The target was a filamentous hemagglutinin N-terminal domain-containing protein from Campylobacter jejuni. Its site was a patch of largely hydrophobic beta strands, bordered by loops rich in glycine and asparagine.

The target sequence: MKKMSKHIVLSFVVSSLLFSQAYALPSGGKFTHDSTGSISSSNGTMNITGNKGAGTGGNNFVIQWGGGFNIGQNESVNFNGKNQNYLNIAYQKDASKIDGALNGGNNNIFLVNPMGVLIGKTGTITAGNL

Our starting point, a 90-residue minibinder: MYYIVDFKSIDDDSKAIMLVAAPDDSDLIEVFKDSKDFRVNALIDFLKREYKKKFKDKISLTIKIKNGDKIKVYDVVLDAKTKEVFIKEK

Predicted complex (target, then binder):
Amino acid sequence: MKKMSKHIVLSFVVSSLLFSQAYALPSGGKFTHDSTGSISSSNGTMNITGNKGAGTGGNNFVIQWGGGFNIGQNESVNFNGKNQNYLNIAYQKDASKIDGALNGGNNNIFLVNPMGVLIGKTGTITAGNL
Amino acid sequence: MYYIVDFKSIDDDSKAIMLVAAPDDSDLIEVFKDSKDFRVNALIDFLKREYKKKFKDKISLTIKIKNGDKIKVYDVVLDAKTKEVFIKEK
């Protein structure tokens, strides 16, 4: 039975190719909880860098992803810095799909999604020395 | 390394899934032991908002951490006002 957590959400915007339903990089990200930083992307690679801030703990960042957190097969997400903590909260109606590279470097990366996180066959998750 | 963490509310059916990617020495339980850690505050705020429930002064959770075949289960009580954390491994 449908518990309303139903999930039949299909993407069907005018598509020219098979990739019309491919997952894009994480989207709609905003630093919150008094944390600040930058999020930029180019050529399928996203770079996320938290800014040290007075009165916020310095190394701790919260990012709310209103467009969801997914990484496509040929995409990469890099969390920059060292000894930093990134808490990512994904807002989407399905599980976050990690089919590309999530590169945490020397940082702690947390990704929360009530619908789950699926690490695909092609997905990689790296944390520690690169 | 990474692991999957299930959060389940003891008081209702609310739940969340968290992926943790961290250097080898990271320990999620140490985050919860630090009652002033911003991640605990942000997680509490997220849980309140996502599940639209009214948390009282304390939030009771079962936390299941799966690392390969190893599973550890903790009962955690978070004091939402003081941010104190009480943890008991089951």

Nothing was tested at the bench, so every structure and every change in binding came from computation.

At the outset, the binder's second strand paired through its backbone with target I109, L111 and N113, while its second helix lay over target H33, V62, I89 and Y91. A script chose the swaps, and each variant was built on and compared with the best design so far, which we'll call the reference.

## Variant 1: E50->D

We began in the binder's second helix, where E50 rested against target P114. The predicted consequence of E50->D was essentially preserved binding, so the reference stayed. The shorter aspartate left P114 and hydrogen-bonded to target Y91, perhaps trading one modest contact for another.

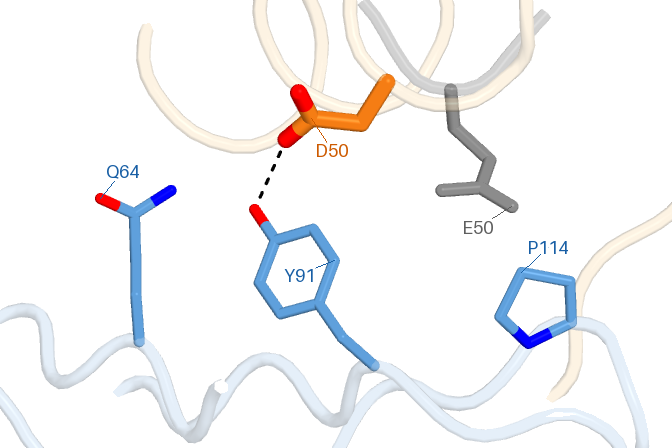
E50->D near target Q64, Y91 and P114, with the old side chain gray, the new one orange and target residues blue. Throughout, dashed lines are the polar contacts of just the one model drawn; the description keeps to bonds found in a majority of the models.

## Variant 2: L19->T

Binder L19, in the pairing strand, made a backbone hydrogen bond to target L111 and nestled against L111, V117 and I125. L19->T made predicted binding weaker, and the model could not place the binder reliably. Threonine was probably too short and polar for that greasy patch.

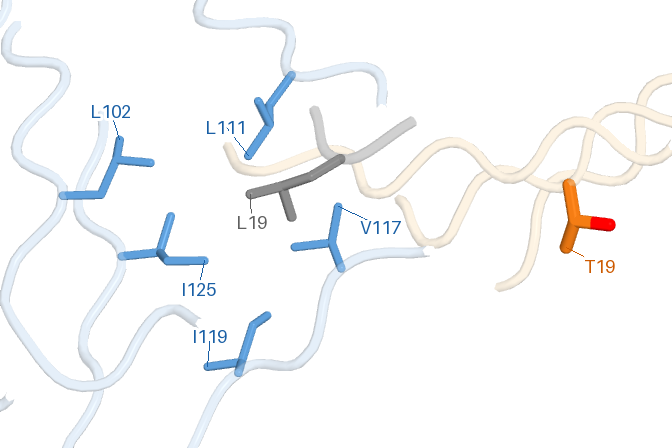
L19->T overlaid on the reference pose, with target L111, V117 and I125.

## Variant 3: P23->F

Just past that strand, binder P23 touched target N106 and G128. Given P23->F, the model expected diminished binding. There was no dependable pose to inspect, but a large aromatic ring may have crowded the target's loops, or the binder may have missed proline's rigidity.

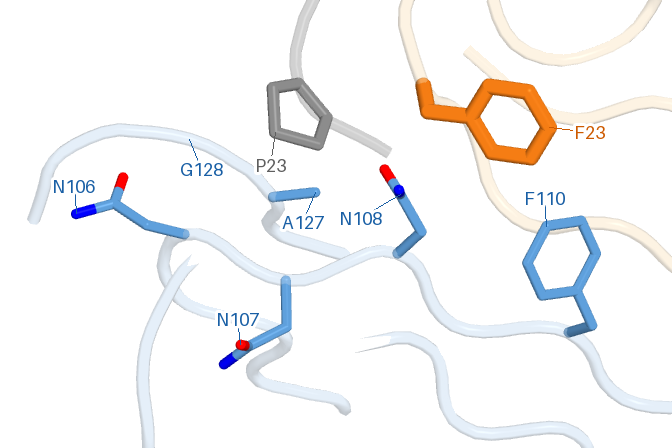
P23->F overlaid on the reference pose, with target N106, A127 and G128.

## Variant 4: V20->T and R49->F

Binder V20 leaned on target F110, and binder R49 hydrogen-bonded to target Y91. Next to the reference, the V20->T, R49->F variant was predicted to bind far worse, with its placement uncertain. One swap set a hydroxyl beside a hydrophobic ring and the other removed a hydrogen bond donor, but we could not divide the blame.

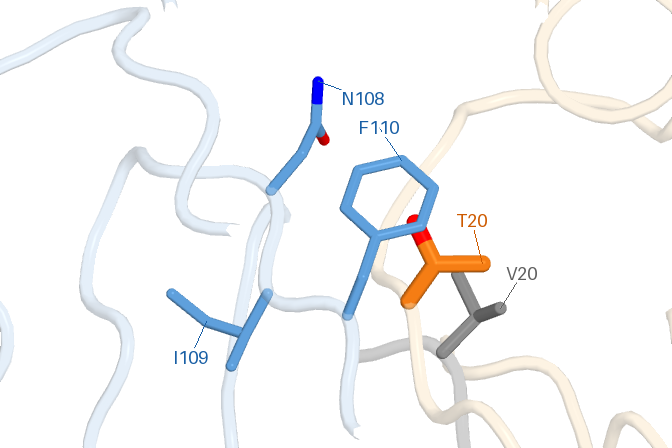
V20->T beside target N108, I109 and F110.

## Variant 5: Y2->R

In the binder's first strand, Y2 lay against target I119 and I125. As for Y2->R, the modelled binder ended up binding about as well as before, and the reference stood. Arginine only grazed target I125 and A127, and some nearby packing loosened, while binder A16 gained a backbone hydrogen bond to target V117. The tyrosine seemed dispensable.

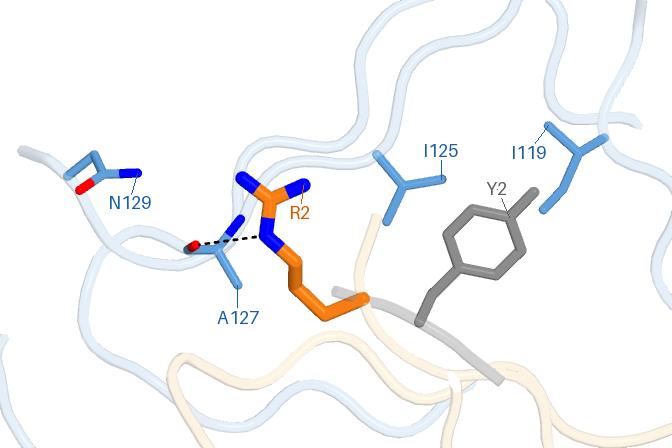
Y2->R near target I119, I125 and A127.

## Variant 6: L19->K and A21->L

Both sat in the binder's pairing strand, L19 among target L111, V117 and I125, and A21 bonded to the backbone of target I109. Relative to the reference, L19->K with A21->L was predicted to bind far worse. No trustworthy pose emerged. Burying lysine's charge was a plausible cause, though the new leucine could have contributed.

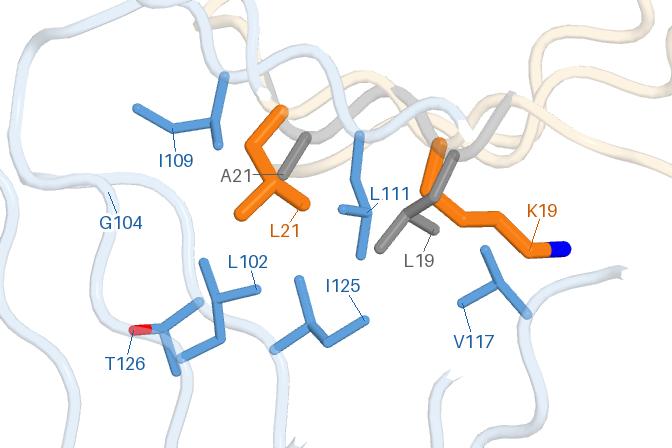
L19->K and A21->L among target L102, I109, L111, V117 and I125.

## Variant 7: D24->E, S35->N and R49->D

Binder loop residues D24 and S35 had no lasting target contacts, while R49 held its hydrogen bond to target Y91. The computed consequence of these swaps was roughly preserved binding, and none was kept. The loop positions stayed free, D49 merely brushed Y91, and binder R39 lost its bond to target N85. Apparently this reference could do without the arginine at 49.

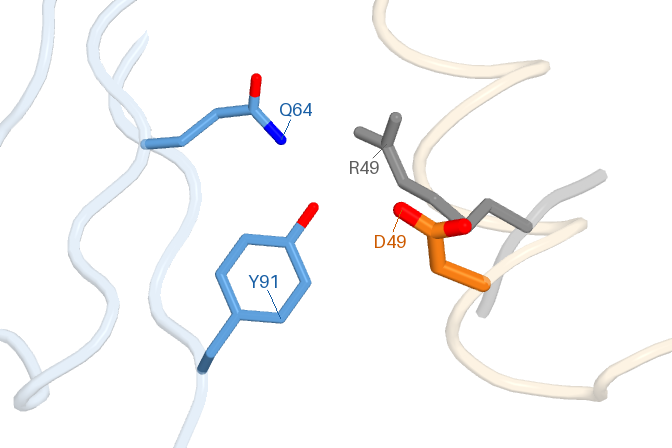
R49->D near target Q64 and Y91.

## Variant 8: A21->L, A42->H and F46->Q

Binder A21 paired with target I109. In the second helix, A42 met target H33 and V62, and F46 covered target I89, Y91, V112 and P114. Together, the swaps made predicted binding weaker and left the pose unresolved. Crowding at 21 or 42, or losing the ring at 46, could each have been responsible.

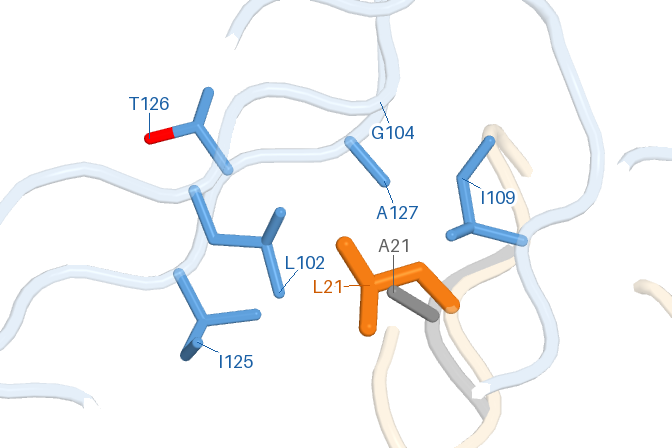
A21->L near target L102, I109 and I125.

## Variant 9: M1->L and F46->Y

Binder M1 just reached target A127, and F46 occupied the patch around target I89 and Y91. Given M1->L and F46->Y, the model expected largely unaltered binding, so the reference remained. Leucine was equally peripheral, and tyrosine kept all of phenylalanine's partners, suggesting the patch could accept a hydroxyl on the ring.

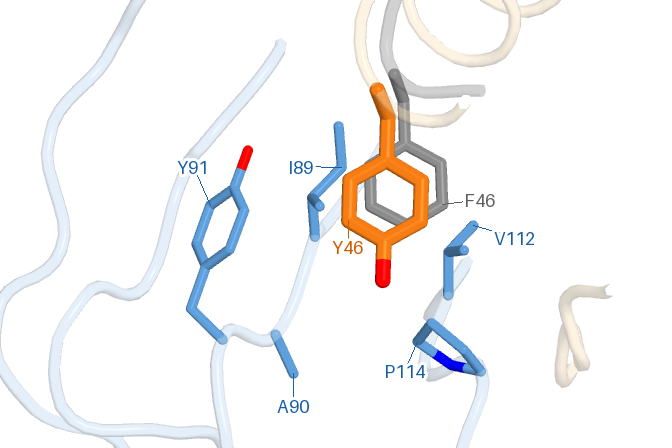
F46->Y against target I89, Y91, V112 and P114.

## Variant 10: A21->P and R39->K

Binder A21 paired with target I109, while R39, in a binder loop, hydrogen-bonded to target N85 and touched F110. Next to the reference, this variant was predicted to bind far worse, and no convincing pose was found. Proline lacks the backbone NH used in strand pairing, which made it the natural suspect, although the lysine was never tested alone.

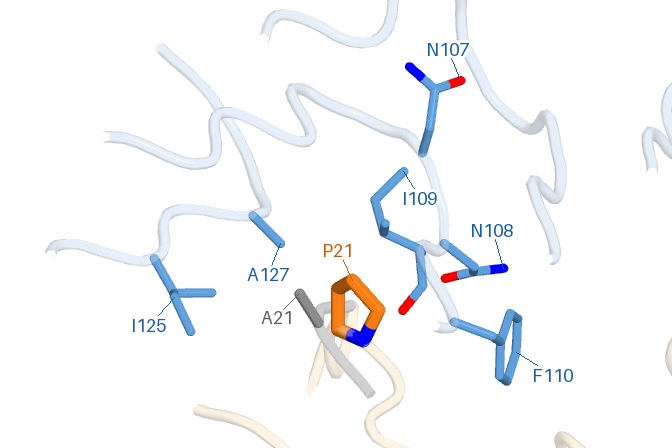
A21->P overlaid on the reference pose, with target N108, I109 and F110.

## Variant 11: I17->T and D24->E

Binder I17 bonded to the backbone of target N113 and sat against G116, while D24 made no steady contact. With I17->T and D24->E, the binder ended up binding better in the model, and this became the reference. T17 kept those contacts and added target V117, while E24 stayed free. Threonine, still beta-branched, may have suited the polar end of the pairing, but its effect was not isolated.

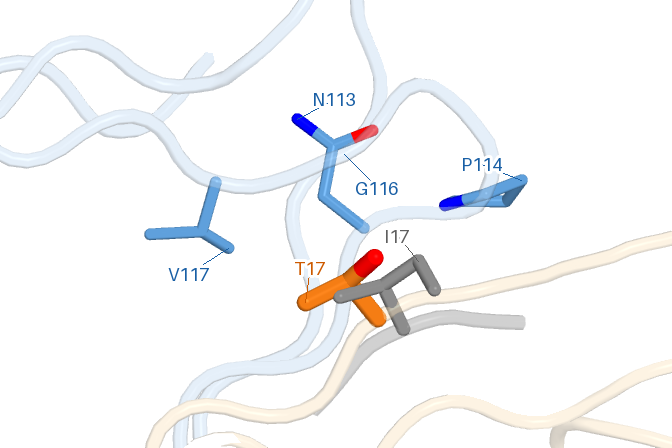
I17->T beside target N113, G116 and V117.

## Variant 12: N41->D

N41, early in the binder's second helix, had no persistent partner on the target. Relative to the reference, N41->D was predicted to bind far better, and we carried it forward.

The aspartate itself only skimmed target H33, but the preceding binder loop rearranged. K36 gained a backbone hydrogen bond to target N60, and R39 bonded to the backbone of target H33. F38 left target N60 and V62 for F110, which R39 released. A negative charge often stabilizes the start of a helix, so the benefit may have been indirect.

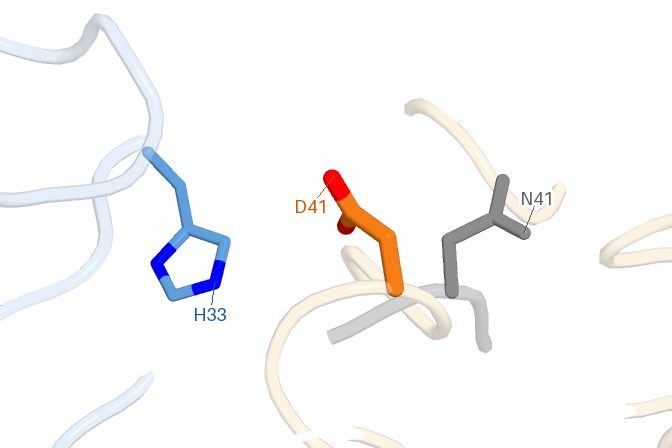
N41->D near target H33.

## Variant 13: R39->M and R49->N

Binder R39 now bonded to target H33 and lay on N60 and V62, while R49 still bonded to target Y91. The predicted consequence of R39->M and R49->N was greatly weakened binding. M39 moved to target N85, L87 and F110, N49 lost touch, and binder K36 let go of target N60. Since position 49 had tolerated aspartate earlier, disruption of the loop seemed the likelier explanation.

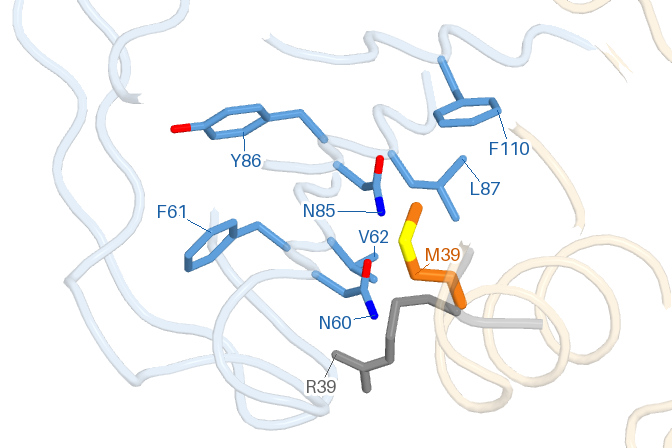
R39->M among target N60, V62, N85, L87 and F110.

## Variant 14: K36->S and F38->M

In that same binder loop, K36 made its backbone bond to target N60, and F38 rested on target L87 and F110. K36->S with F38->M made predicted binding much weaker. S36 disengaged, and M38 shifted to target N60. Either swap might have unsettled the loop, leaving the hydrophobic patch without its aromatic partner.

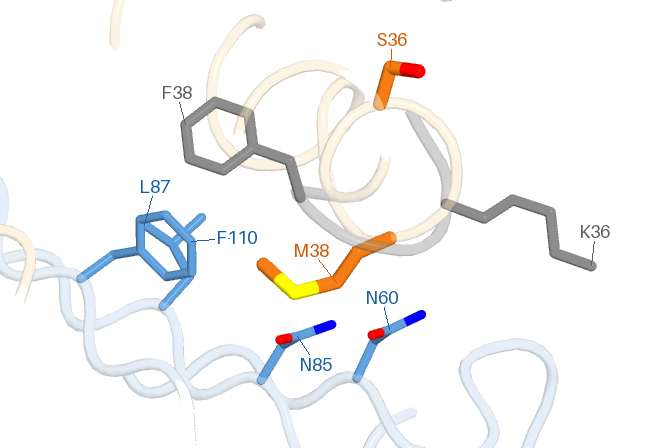
F38->M and K36->S near target N60, L87 and F110.

## Variant 15: A22->L and F46->N

Binder A22 lightly touched target N108 and A127, and F46 spanned target I89, Y91, V112 and P114. Given A22->L and F46->N, the model expected diminished binding. L22 settled against N108. N46 kept I89 and hydrogen-bonded to Y91 but abandoned V112 and P114, so a polar bond was probably poor compensation for the ring.

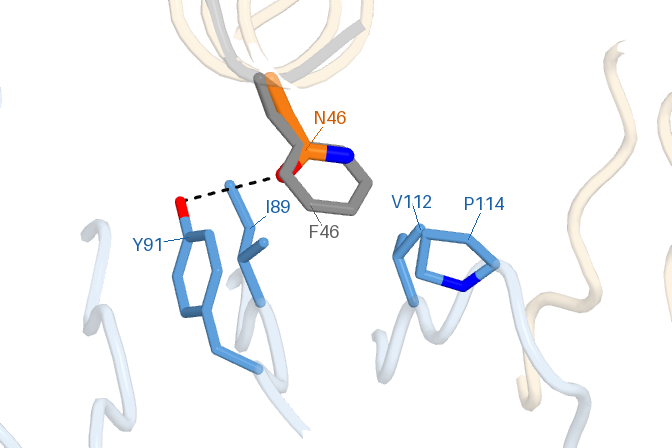
F46->N near target I89, Y91, V112 and P114.

## Variant 16: A21->V and V31->R

Binder A21 paired with and touched target I109, and V31, in the binder's first helix, contacted target F110. Next to the reference, this variant was predicted to bind worse. V21 kept the pairing and reached target I125, whereas R31 left F110 and only grazed target N85 and N108. Losing hydrophobic cover on F110 may have outweighed any gain, though binder contacts with target L111 and Y91 also slipped.

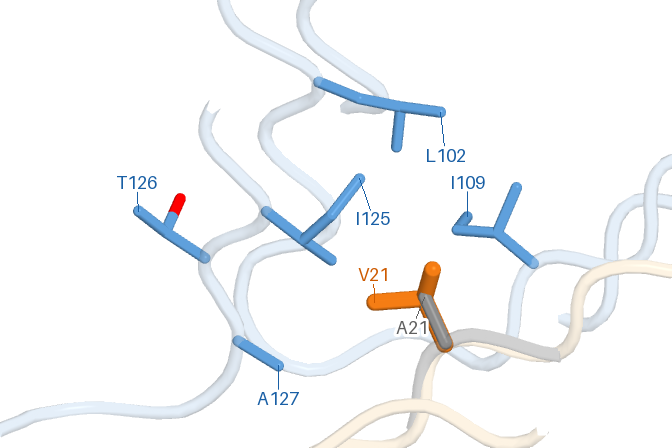
A21->V near target L102, I109 and I125.

## Variant 17: L19->T

We returned to binder L19, still against target L111, V117 and I125, in the updated reference. As for L19->T here, the modelled binder ended up binding far worse. This time we had a pose. The backbone bond to L111 survived, but the side chain retained only V117, suggesting that pairing could not substitute for hydrophobic bulk.

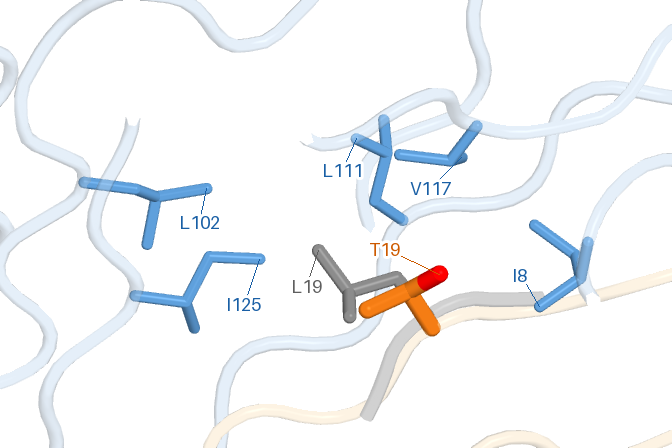
L19->T among target L111, V117 and I125.

## Variant 18: K15->H, A16->E and F38->L

Binder K15 and A16, opening the pairing strand, both skirted target P114, and A16 also brushed N113. F38 lay on target L87 and F110. Relative to the reference, this combination was predicted to bind far worse. E16 met P114, but H15 and L38 held no steady contact. As with methionine, losing the ring at 38 was a plausible cause, though again unproven.

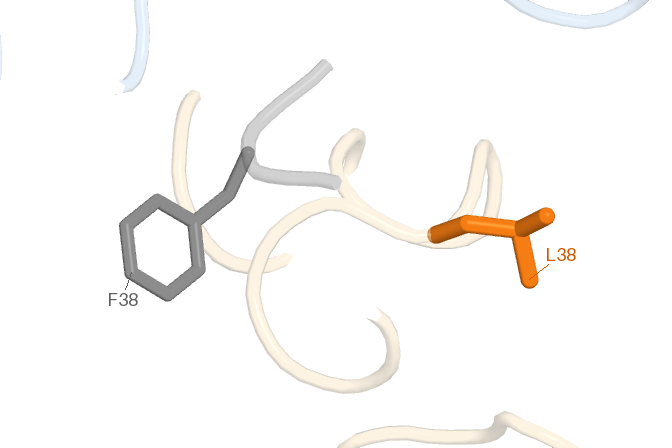
F38->L with the old binder overlaid on the new pose, and no target residue near enough to draw.

## Variant 19: Y2->H, A21->I and S26->Q

Binder Y2 contacted target I119 and I125, A21 paired with target I109, and loop residue S26 was free. The predicted consequence of these swaps was strengthened binding, making this the reference. I21 kept the pairing and fitted against target L102, I109 and I125, while H2 and Q26 touched the target only faintly. Binder L19 gave up side-chain contact with target L111 and I125. Isoleucine's added hydrophobic reach was the likeliest benefit, although the swaps were not separated.

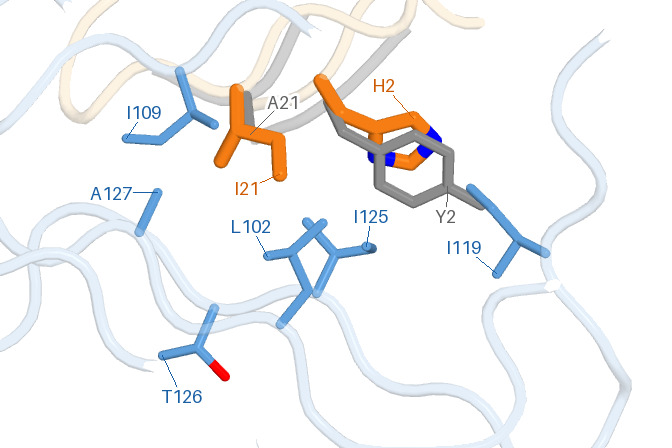
A21->I and Y2->H near target L102, I109, I119 and I125.

## What this target wanted

That last variant was the overall best, carrying Y2->H, I17->T, A21->I, D24->E, S26->Q and N41->D. It had a confidently modelled interface and was predicted to bind far better than the start.

Its sequence: MHYIVDFKSIDDDSKATMLVIAPEDQDLIEVFKDSKDFRVDALIDFLKREYKKKFKDKISLTIKIKNGDKIKVYDVVLDAKTKEVFIKEK

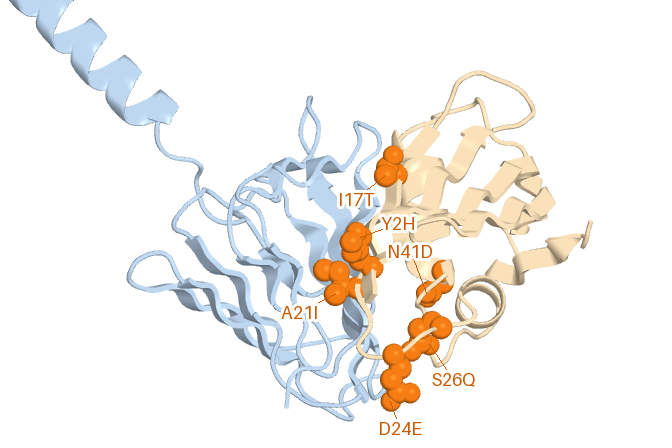
The whole final complex, with the target pale blue, the binder pale orange and side chains changed from the start as orange spheres.

The predictions favored a binder strand paired with target I109, L111 and N113, with threonine at 17, leucine at 19 and isoleucine at 21, followed by proline at 23. They favored hydrophobic cover for target F110, supplied by binder M18, V20, V31 and F38.

They also favored aspartate at binder 41, the clearest single gain, alongside a loop in which K36 and R39 hydrogen-bonded to target N60 and H33. In the second helix, the preferred designs kept a small residue at 42 and an aromatic ring at 46, over target I89, Y91, V112 and P114. Binder positions 2, 49 and 50 appeared more forgiving.

The firmest predicted warnings were against threonine at 19 and phenylalanine at 23. More tentatively, because the swaps came in groups, the predictions argued against lysine at 19, proline or leucine at 21, polar residues facing target F110, and giving up the binder's R39 or its rings at 38 and 46.